The starting design was a nanobody directed at a DUF721 domain-containing protein from a Saprospiraceae bacterium. It sat on a largely helical surface, held by its CDR3 and CDR2 loops. All structures and binding effects described here were computed, and none was measured.

Target sequence: MIRKHNDQPLKEILQEWIKSRKMENRLNLSRIREVWSEEMGTSINQYTREMKIIRRKLFIAIDSAPLREELHLNRDKIRVRMNAALGEEYLEEVVVRG

Starting nanobody: QVQLQESGGGLVQAGGSLRLSCAASGNIRSSDSMGWYRQAPGKEREFVASIDSDGSTNYADSVKGRFTISRDNAKNTVYLQMNSLKPEDTAVYYCAVGRNILALRYGDAHYWGQGTQVTVSS

Predicted starting complex, target first:
């Protein structure tokens, strides 16, 4: 049995594509969180409330206005560093918000 | 496994200049940042300046325009040129190495030096 035959092959292909994209998102976010925790130090990590990836954009919620501004100014460095950690140009943008 | 050796401290009159050096031995990463902190008697250690591997710098407001940080990546050495020194600059100056320039700004260094005394007389 090499593959299952059924009357809805497009639905199965679409469902597997969606599952693959969700798994990729989770794996990439997990790696990014690991790098962030290791490299940003205790102070920046204690103000980091949330990280999520939506449509290849990394959103970082920072609970400190001065730190938000500094991270925003460095958002391209963050993007480059995280893409290097993922081994591909996955992130298109880094967004630092409150 | 990384040792930081500061040099260049000493006594100087107000208005004078001093140049600190810090050589890192051992396995620092090419992407690591280097920087300087200082601690006056009875005070907490405070950030002075940091420099990333690409030459980007950050300075404390109290030293901006008077101090210049630089590095020699081939020698894993960071320098702090201190001009227009004031008695308030009197402190033990510590070399630091961290994973990035922002971590160093917020006091999160992986390695610290033993410090060098800078004394500015009035």
């Amino acid at each position: 049995m090499i593959r299952k035959h059924n009357d809805q092959p497009l639905k199965e292909i679409l469902q597997e594509w969606i599952k693959s994209r969700k798994m990729e998102n989770r794996l990439n976010l997990s790696r990014i969180r690991e790098v962030w925790s290791e490299e940003m130090g205790t102070s920046i990590n204690q103000y980091t409330r949330e990280m999520k990836i939506i449509r290849r954009k990394l959103f970082i919620a920072i609970d400190s206005a001065p730190l938000r501004e500094e991270l925003h100014l460095n958002r391209d460095k963050i993007r480059v560093r995280m893409n290097a950690a993922l081994g591909e140009e996955y992130l298109e943008e880094v967004v630092v918000r409150g | 496994q990384v040792q930081l050796q500061e040099s260049g401290g000493g006594l100087v009159q107000a208005g004078g200049s001093l140049r600190l050096s810090c050589a890192a031995s051992g396995n620092i990463r090419s992407s690591d940042s280097m920087g300087w902190y200082r601690q006056a008697p009875g005070k907490e250690r405070e950030f002075v300046a940091s420099i990333d591997s690409d030459g980007s710098t950050n300075y404390a407001d109290s030293v901006k325009g008077r101090f210049t940080i630089s590095r020699d990546n081939a020698k894993n050495t960071v320098y702090l040129q201190m001009n227009s020194l004031k008695p308030e600059d009197t402190a033990v100056y510590y070399c630091a190495v961290g994973r990035n320039i922002l971590a160093l700004r917020y006091g999160d260094a992986h390695y610290w030096g033993q410090g060098t005394q800078v004394t500015v007389s009035s």

Residues are numbered sequentially along each chain, without an antibody numbering scheme. In CDR3, Arg99 and Asn100 met the target's Glu39, Leu102 lay against its Asn74, and Ala103 against its Met40. The binder's Tyr106 rested on the target's Ser43, Ile44 and Leu67, with hydrogen bonds to Ser43 and Glu70, while Asp108 covered the target's Gly41 to Ser43. In CDR2, Asp52, Asp54 and Ser56 gathered around the target's Lys77. Each round altered the parent, meaning the best design up to that point.

## Round 1: Ile101→Lys

Ile101→Lys in CDR3 was predicted to destabilize the complex. The isoleucine had no steady contact with the target, and the lysine variant could not be placed reliably, so the contacts offered no explanation. The change was dropped.

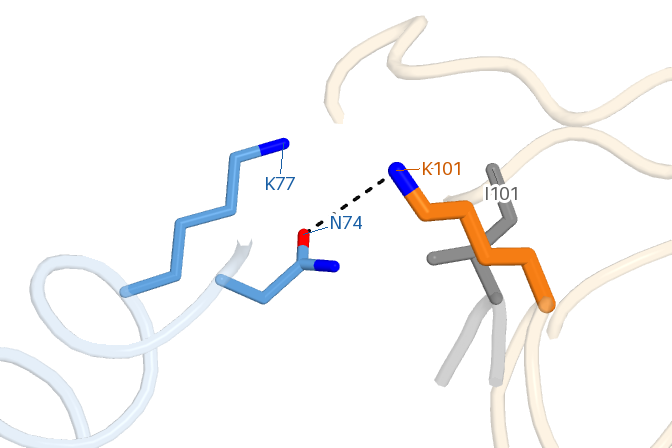
Ile101→Lys near Asn74 and Lys77, with the old side chain in gray, the new one in orange and target residues in blue. The close-ups each come from a single predicted structure, whose polar contacts are dashed; the text goes by what most predictions agree on, which may be fewer bonds.

## Round 2: Asp52→Glu

Asp52→Glu in CDR2 was predicted to be harmful. The aspartate had formed a salt bridge with the target's Lys77, and the variant had no dependable pose. Glutamate keeps the charge but reaches farther, so length may have mattered here. Asp52 stayed.

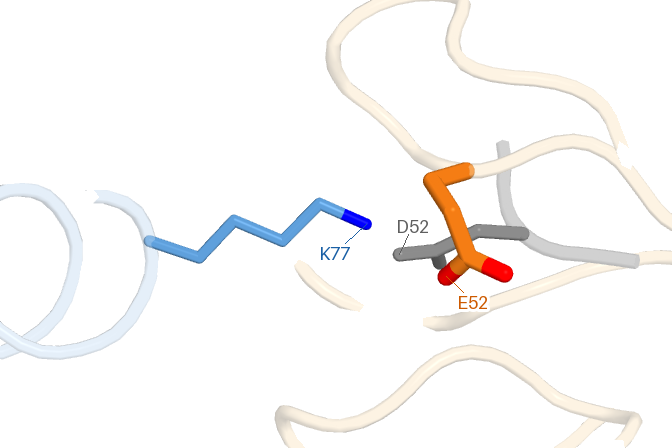
Asp52→Glu beside the target's Lys77.

## Round 3: Asp108→Thr

Asp108→Thr in CDR3 was predicted to stabilize the complex. The aspartate had lain against the target's Gly41 and Thr42 and made hydrogen bonds to Thr42 and Ser43. Threonine kept only the Gly41 contact, and the binder's Tyr106 lost its bond to Glu70. These losses did not explain the gain, though a neutral side chain may have been cheaper to strip of water than a carboxylate. This variant became the parent.

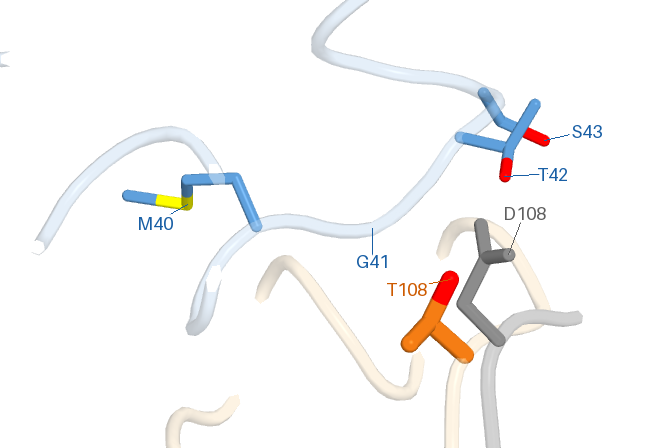
Asp108→Thr with the target's Met40, Gly41, Thr42 and Ser43.

## Round 4: Asp54→Trp and Tyr106→Asp

Together, Asp54→Trp in CDR2 and Tyr106→Asp in CDR3 were predicted to be very harmful. No reliable pose emerged. The pair removed a carboxylate that had bridged to the target's Lys77 and put a charge where a ring had covered its Ile44 and Leu67. This round could not apportion the blame, and both changes were discarded.

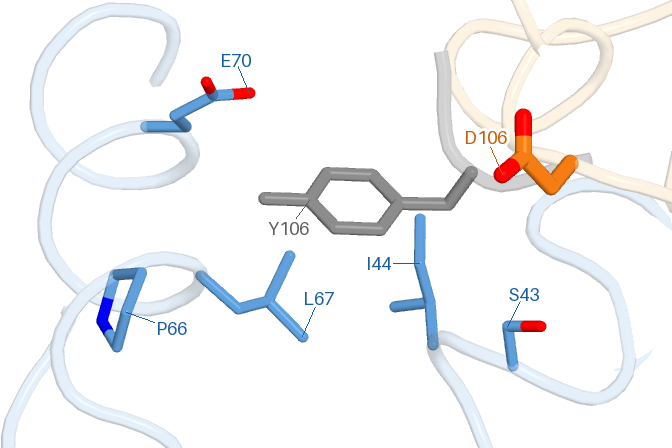
Tyr106→Asp, laid onto the parent's pose, with the target's Ser43, Ile44, Pro66, Leu67 and Glu70.

## Round 5: Leu102→Ile

For Leu102→Ile in CDR3, the prediction was a large stabilization. Both isomers lay against the target's Glu70, Leu71 and Asn74, but the surroundings shifted. The binder's Arg105 gained a salt bridge to Glu70, and Thr108 settled against Met40 and bonded to its backbone, while Asn100 lost its bond to the Glu39 backbone. Isoleucine branches closer to the main chain, which may have seated the loop better. It was carried forward.

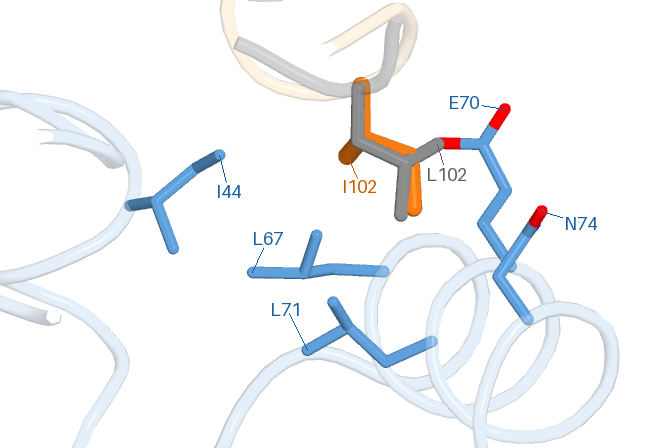
Leu102→Ile among the target's Ile44, Leu67, Glu70, Leu71 and Asn74.

## Round 6: Tyr106→Arg

Tyr106→Arg was predicted to destabilize the complex greatly. Arginine still reached the target's Ile44 and Leu67 and added a salt bridge to Glu70, but lost the tyrosine's packing and backbone hydrogen bond with Ser43. The binder's Thr108 also left Met40 and bonded to Ser43. The new contacts apparently could not replace a flat ring on a nonpolar patch, and tyrosine was retained.

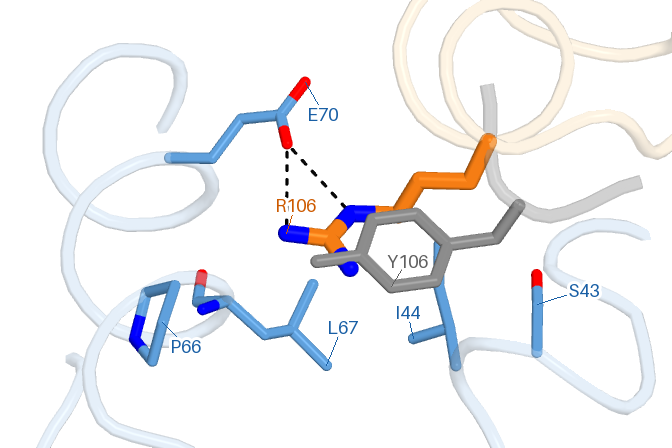
Tyr106→Arg with the target's Ser43, Ile44, Pro66, Leu67 and Glu70.

## Round 7: Tyr106→Lys

Tyr106→Lys was predicted to be severely harmful. Where tyrosine had rested on the target's Ser43, Ile44 and Leu67, lysine gave no trustworthy pose. Like arginine, it is charged and flexible, and probably covered this patch poorly. The parent stood.

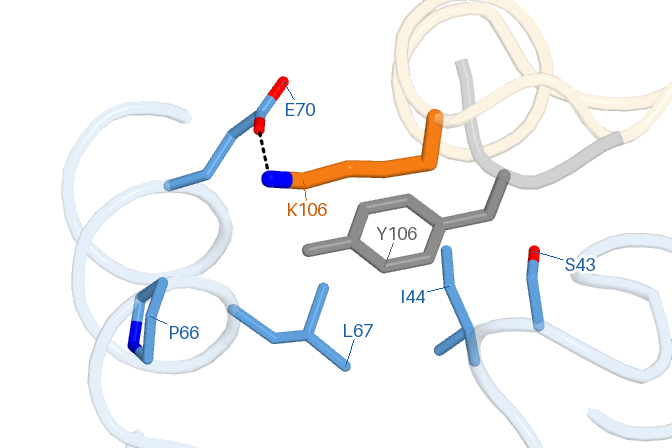
Tyr106→Lys with the target's Ser43, Ile44, Pro66, Leu67 and Glu70.

## Round 8: Ala103→Ile

Ala103→Ile in CDR3 brought a large predicted destabilization. Isoleucine kept alanine's contact with the target's Met40 and added Ile44. However, the binder's Ile102 and Arg105 both lost Glu70, and Tyr106 lost its backbone bond to Ser43. Despite gains elsewhere, including a salt bridge from Arg29 to the target's Glu38, the extra bulk seemed to wedge the loop out of place. Alanine remained.

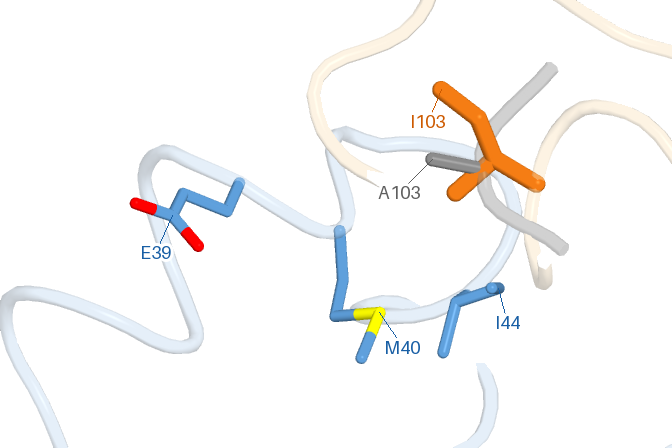
Ala103→Ile against the target's Glu39, Met40 and Ile44.

## Round 9: Ile102→Phe

Ile102→Phe was predicted to be highly harmful. The ring kept the contacts with the target's Glu70, Leu71 and Asn74 and extended to Met40. The binder's Asn100 regained its bond to Glu39, but Thr108 lost Met40 and Arg105 lost Glu70. This reversed the rearrangement of round 5, suggesting that shape mattered more than added nonpolar surface. The change was rejected.

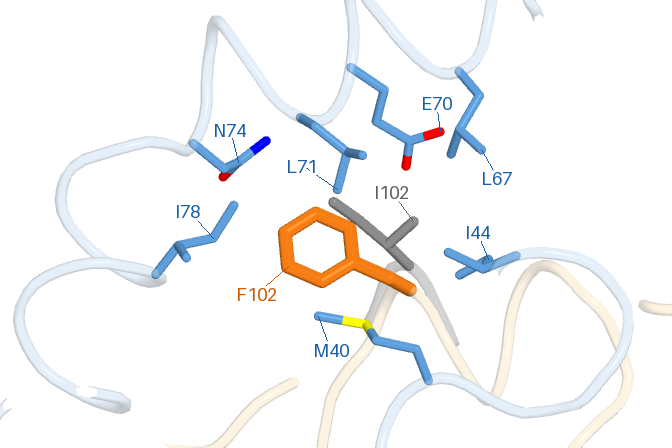
Ile102→Phe among the target's Met40, Ile44, Leu67, Glu70, Leu71, Asn74 and Ile78.

## Round 10: Asp54→Trp

On its own, Asp54→Trp was predicted to be harmless, though not helpful. The salt bridge to the target's Lys77 gave way to packing against the same residue, so this particular charge pair appeared dispensable. That pointed to Tyr106→Asp as the likelier cause of the loss in round 4, albeit in a different parent. Asp54 was kept.

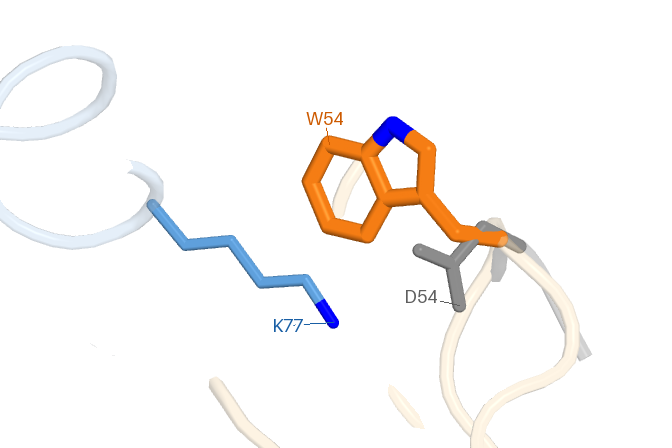
Asp54→Trp beside the target's Lys77.

## Round 11: Asn100→His

Asn100→His in CDR3 was predicted to destabilize the complex sharply. Histidine lay against the target's Met40 as asparagine had, and the binder's Tyr106 regained a hydrogen bond to Glu70. The contacts did not account for the loss, although the ring may have fitted poorly. The parent was unchanged.

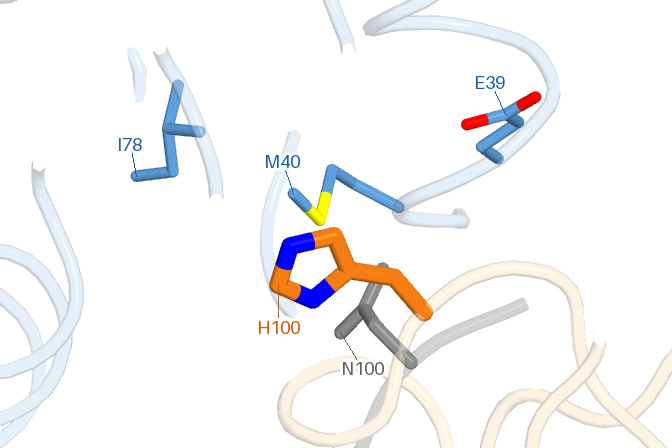
Asn100→His with the target's Glu39, Met40 and Ile78.

## Round 12: Asp54→Ser

Asp54→Ser left the predicted stability about the same. Serine only grazed the target's Lys77, giving up the salt bridge. Since both a small and a large neutral residue were tolerated, the binder's Asp52 may have been a sufficient partner for that lysine. The change was not adopted.

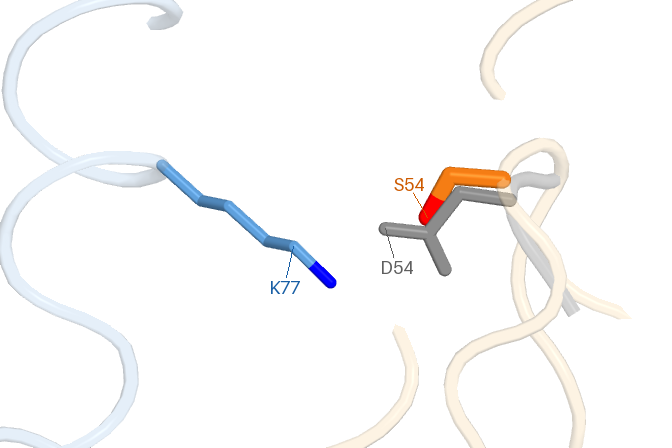
Asp54→Ser beside the target's Lys77.

## Round 13: Asn58→Leu and Ile101→Lys

The combination of Asn58→Leu in CDR2 and Ile101→Lys in CDR3 was predicted to be helpful. Leu58, like the asparagine, merely brushed the target's Glu70. Lys101 made a hydrogen bond to the target's Asn74 where isoleucine had held no steady contact, though it came close to the like charge of Lys77. The binder's Arg105 lost its salt bridge to Glu70.

Neither change could be credited alone. The same lysine had been unfavorable in round 1, so its effect may have depended on Leu58 or on the intervening changes in CDR3. Both were carried forward.

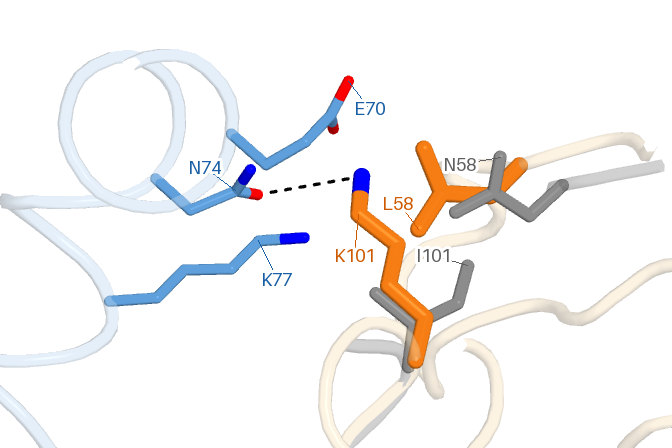
Asn58→Leu and Ile101→Lys with the target's Glu70, Asn74 and Lys77.

## Round 14: Arg29→Lys

Arg29→Lys in CDR1 was predicted to be neutral. Arginine had formed a salt bridge with the target's Glu39 while lying near its Arg81, whereas lysine made no lasting contact. The lost attraction and the relieved repulsion may have cancelled. Arg29 stayed.

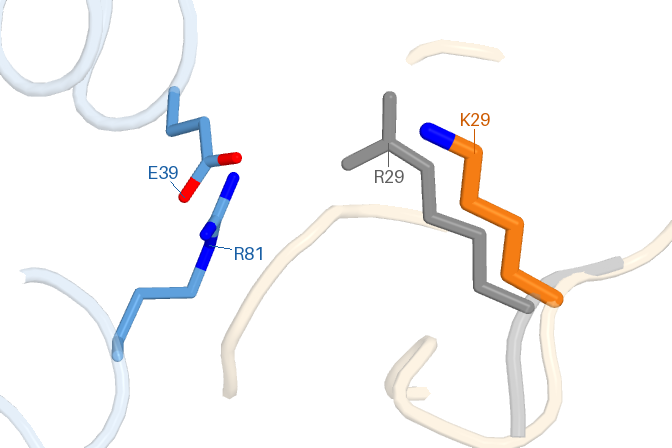
Arg29→Lys near the target's Glu39 and Arg81.

## Round 15: Thr108→Val

Thr108→Val was predicted to destabilize the complex. Valine has nearly the same shape and still lay against the target's Met40 and Gly41, but it has no hydroxyl, and the hydrogen bond to the Met40 backbone disappeared. With round 3, this suggested a preference for a polar but uncharged residue. Threonine was retained.

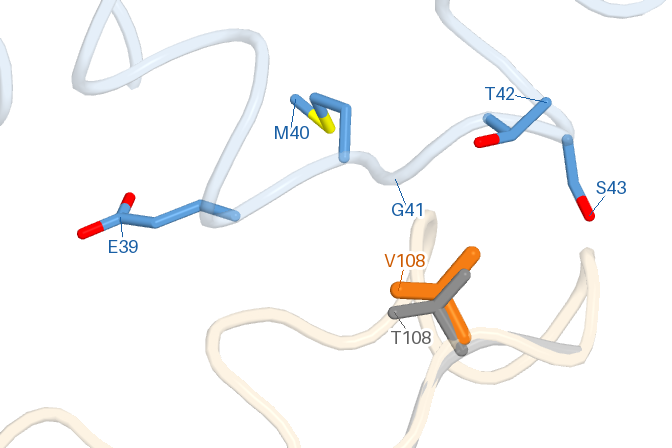
Thr108→Val along the target's Glu39, Met40, Gly41, Thr42 and Ser43.

## Round 16: Leu58→Gln and Ala103→Gln

Leu58→Gln with Ala103→Gln was predicted to be very harmful. In the parent, Leu58 had grazed the target's Glu70, and Ala103 its Glu39, Met40 and Ile44. The variant had no reliable pose. Crowding at position 103 would agree with round 8, but the two effects could not be separated. Neither change was kept.

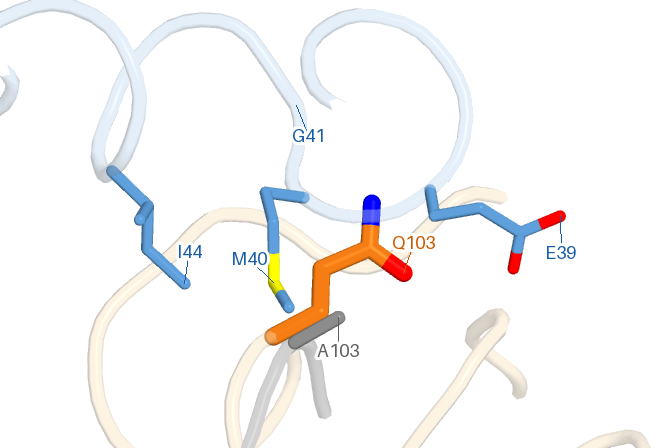
Ala103→Gln with the target's Glu39, Met40, Gly41 and Ile44.

## Round 17: Arg29→Leu and Ser56→Tyr

A large destabilization was predicted for Arg29→Leu in CDR1 together with Ser56→Tyr in CDR2. Arg29 had bridged to the target's Glu39 and Ser56 had lightly touched its Lys77, but the variant could not be placed with confidence. That bridge had seemed expendable in round 14, so the bulky tyrosine or the loss of positive charge may have been responsible. Both changes were dropped.

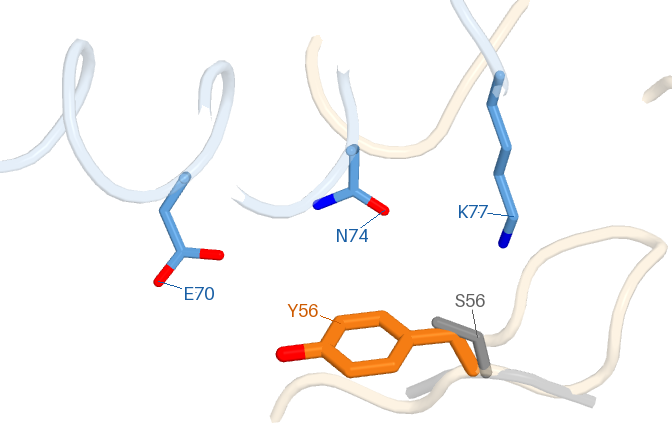
Ser56→Tyr, laid onto the parent's pose, with the target's Glu70, Asn74 and Lys77.

## Round 18: Ile102→Met

Ile102→Met was predicted to be strongly harmful. Methionine met the same target residues, Glu70, Leu71 and Asn74, so the contacts did not explain the result. Like leucine and phenylalanine, it lacks a branch at the beta carbon, which may have been what steadied the loop. Isoleucine stayed.

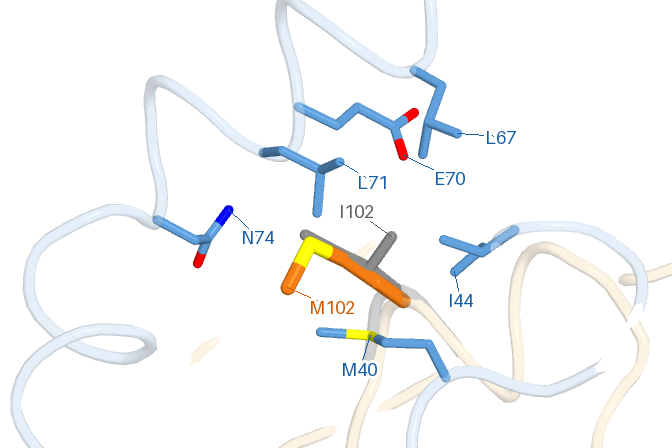
Ile102→Met among the target's Met40, Ile44, Leu67, Glu70, Leu71 and Asn74.

## What the predictions favored

The best design came from round 13 and carried Asn58→Leu, Ile101→Lys, Leu102→Ile and Asp108→Thr. Its interface was modelled with confidence, and it was predicted to form a far more stable complex than the starting design.

Final nanobody: QVQLQESGGGLVQAGGSLRLSCAASGNIRSSDSMGWYRQAPGKEREFVASIDSDGSTLYADSVKGRFTISRDNAKNTVYLQMNSLKPEDTAVYYCAVGRNKIALRYGTAHYWGQGTQVTVSS

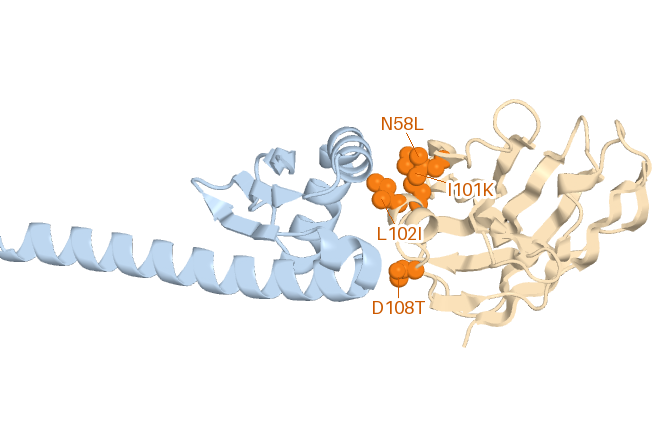
The whole final complex, with the target in pale blue, the binder in pale orange and the side chains that differ from the start as orange spheres.

The predictions favored a closely fitted CDR3. They called for isoleucine at position 102 against the target's Glu70, Leu71 and Asn74, and tyrosine at 106 over its Ile44 and Leu67. At 108 they preferred threonine, small and neutral, with a hydroxyl to offer the target's Met40 backbone. Compact residues, Asn100 and Ala103, suited the surface around Met40. In CDR2, the short carboxylate of Asp52 was the favored partner for the target's Lys77, while position 54 was permissive. Leu58 and Lys101 were supported only as a pair.

The predictions argued against charge at binder positions 106 and 108, loss of the hydroxyl at 108, extra bulk at 100 or 103, a longer acid at 52, and leucine, phenylalanine or methionine at 102. On this surface, an added contact or salt bridge was a poor guide to predicted stability, and the fit of the whole loop appeared to matter more.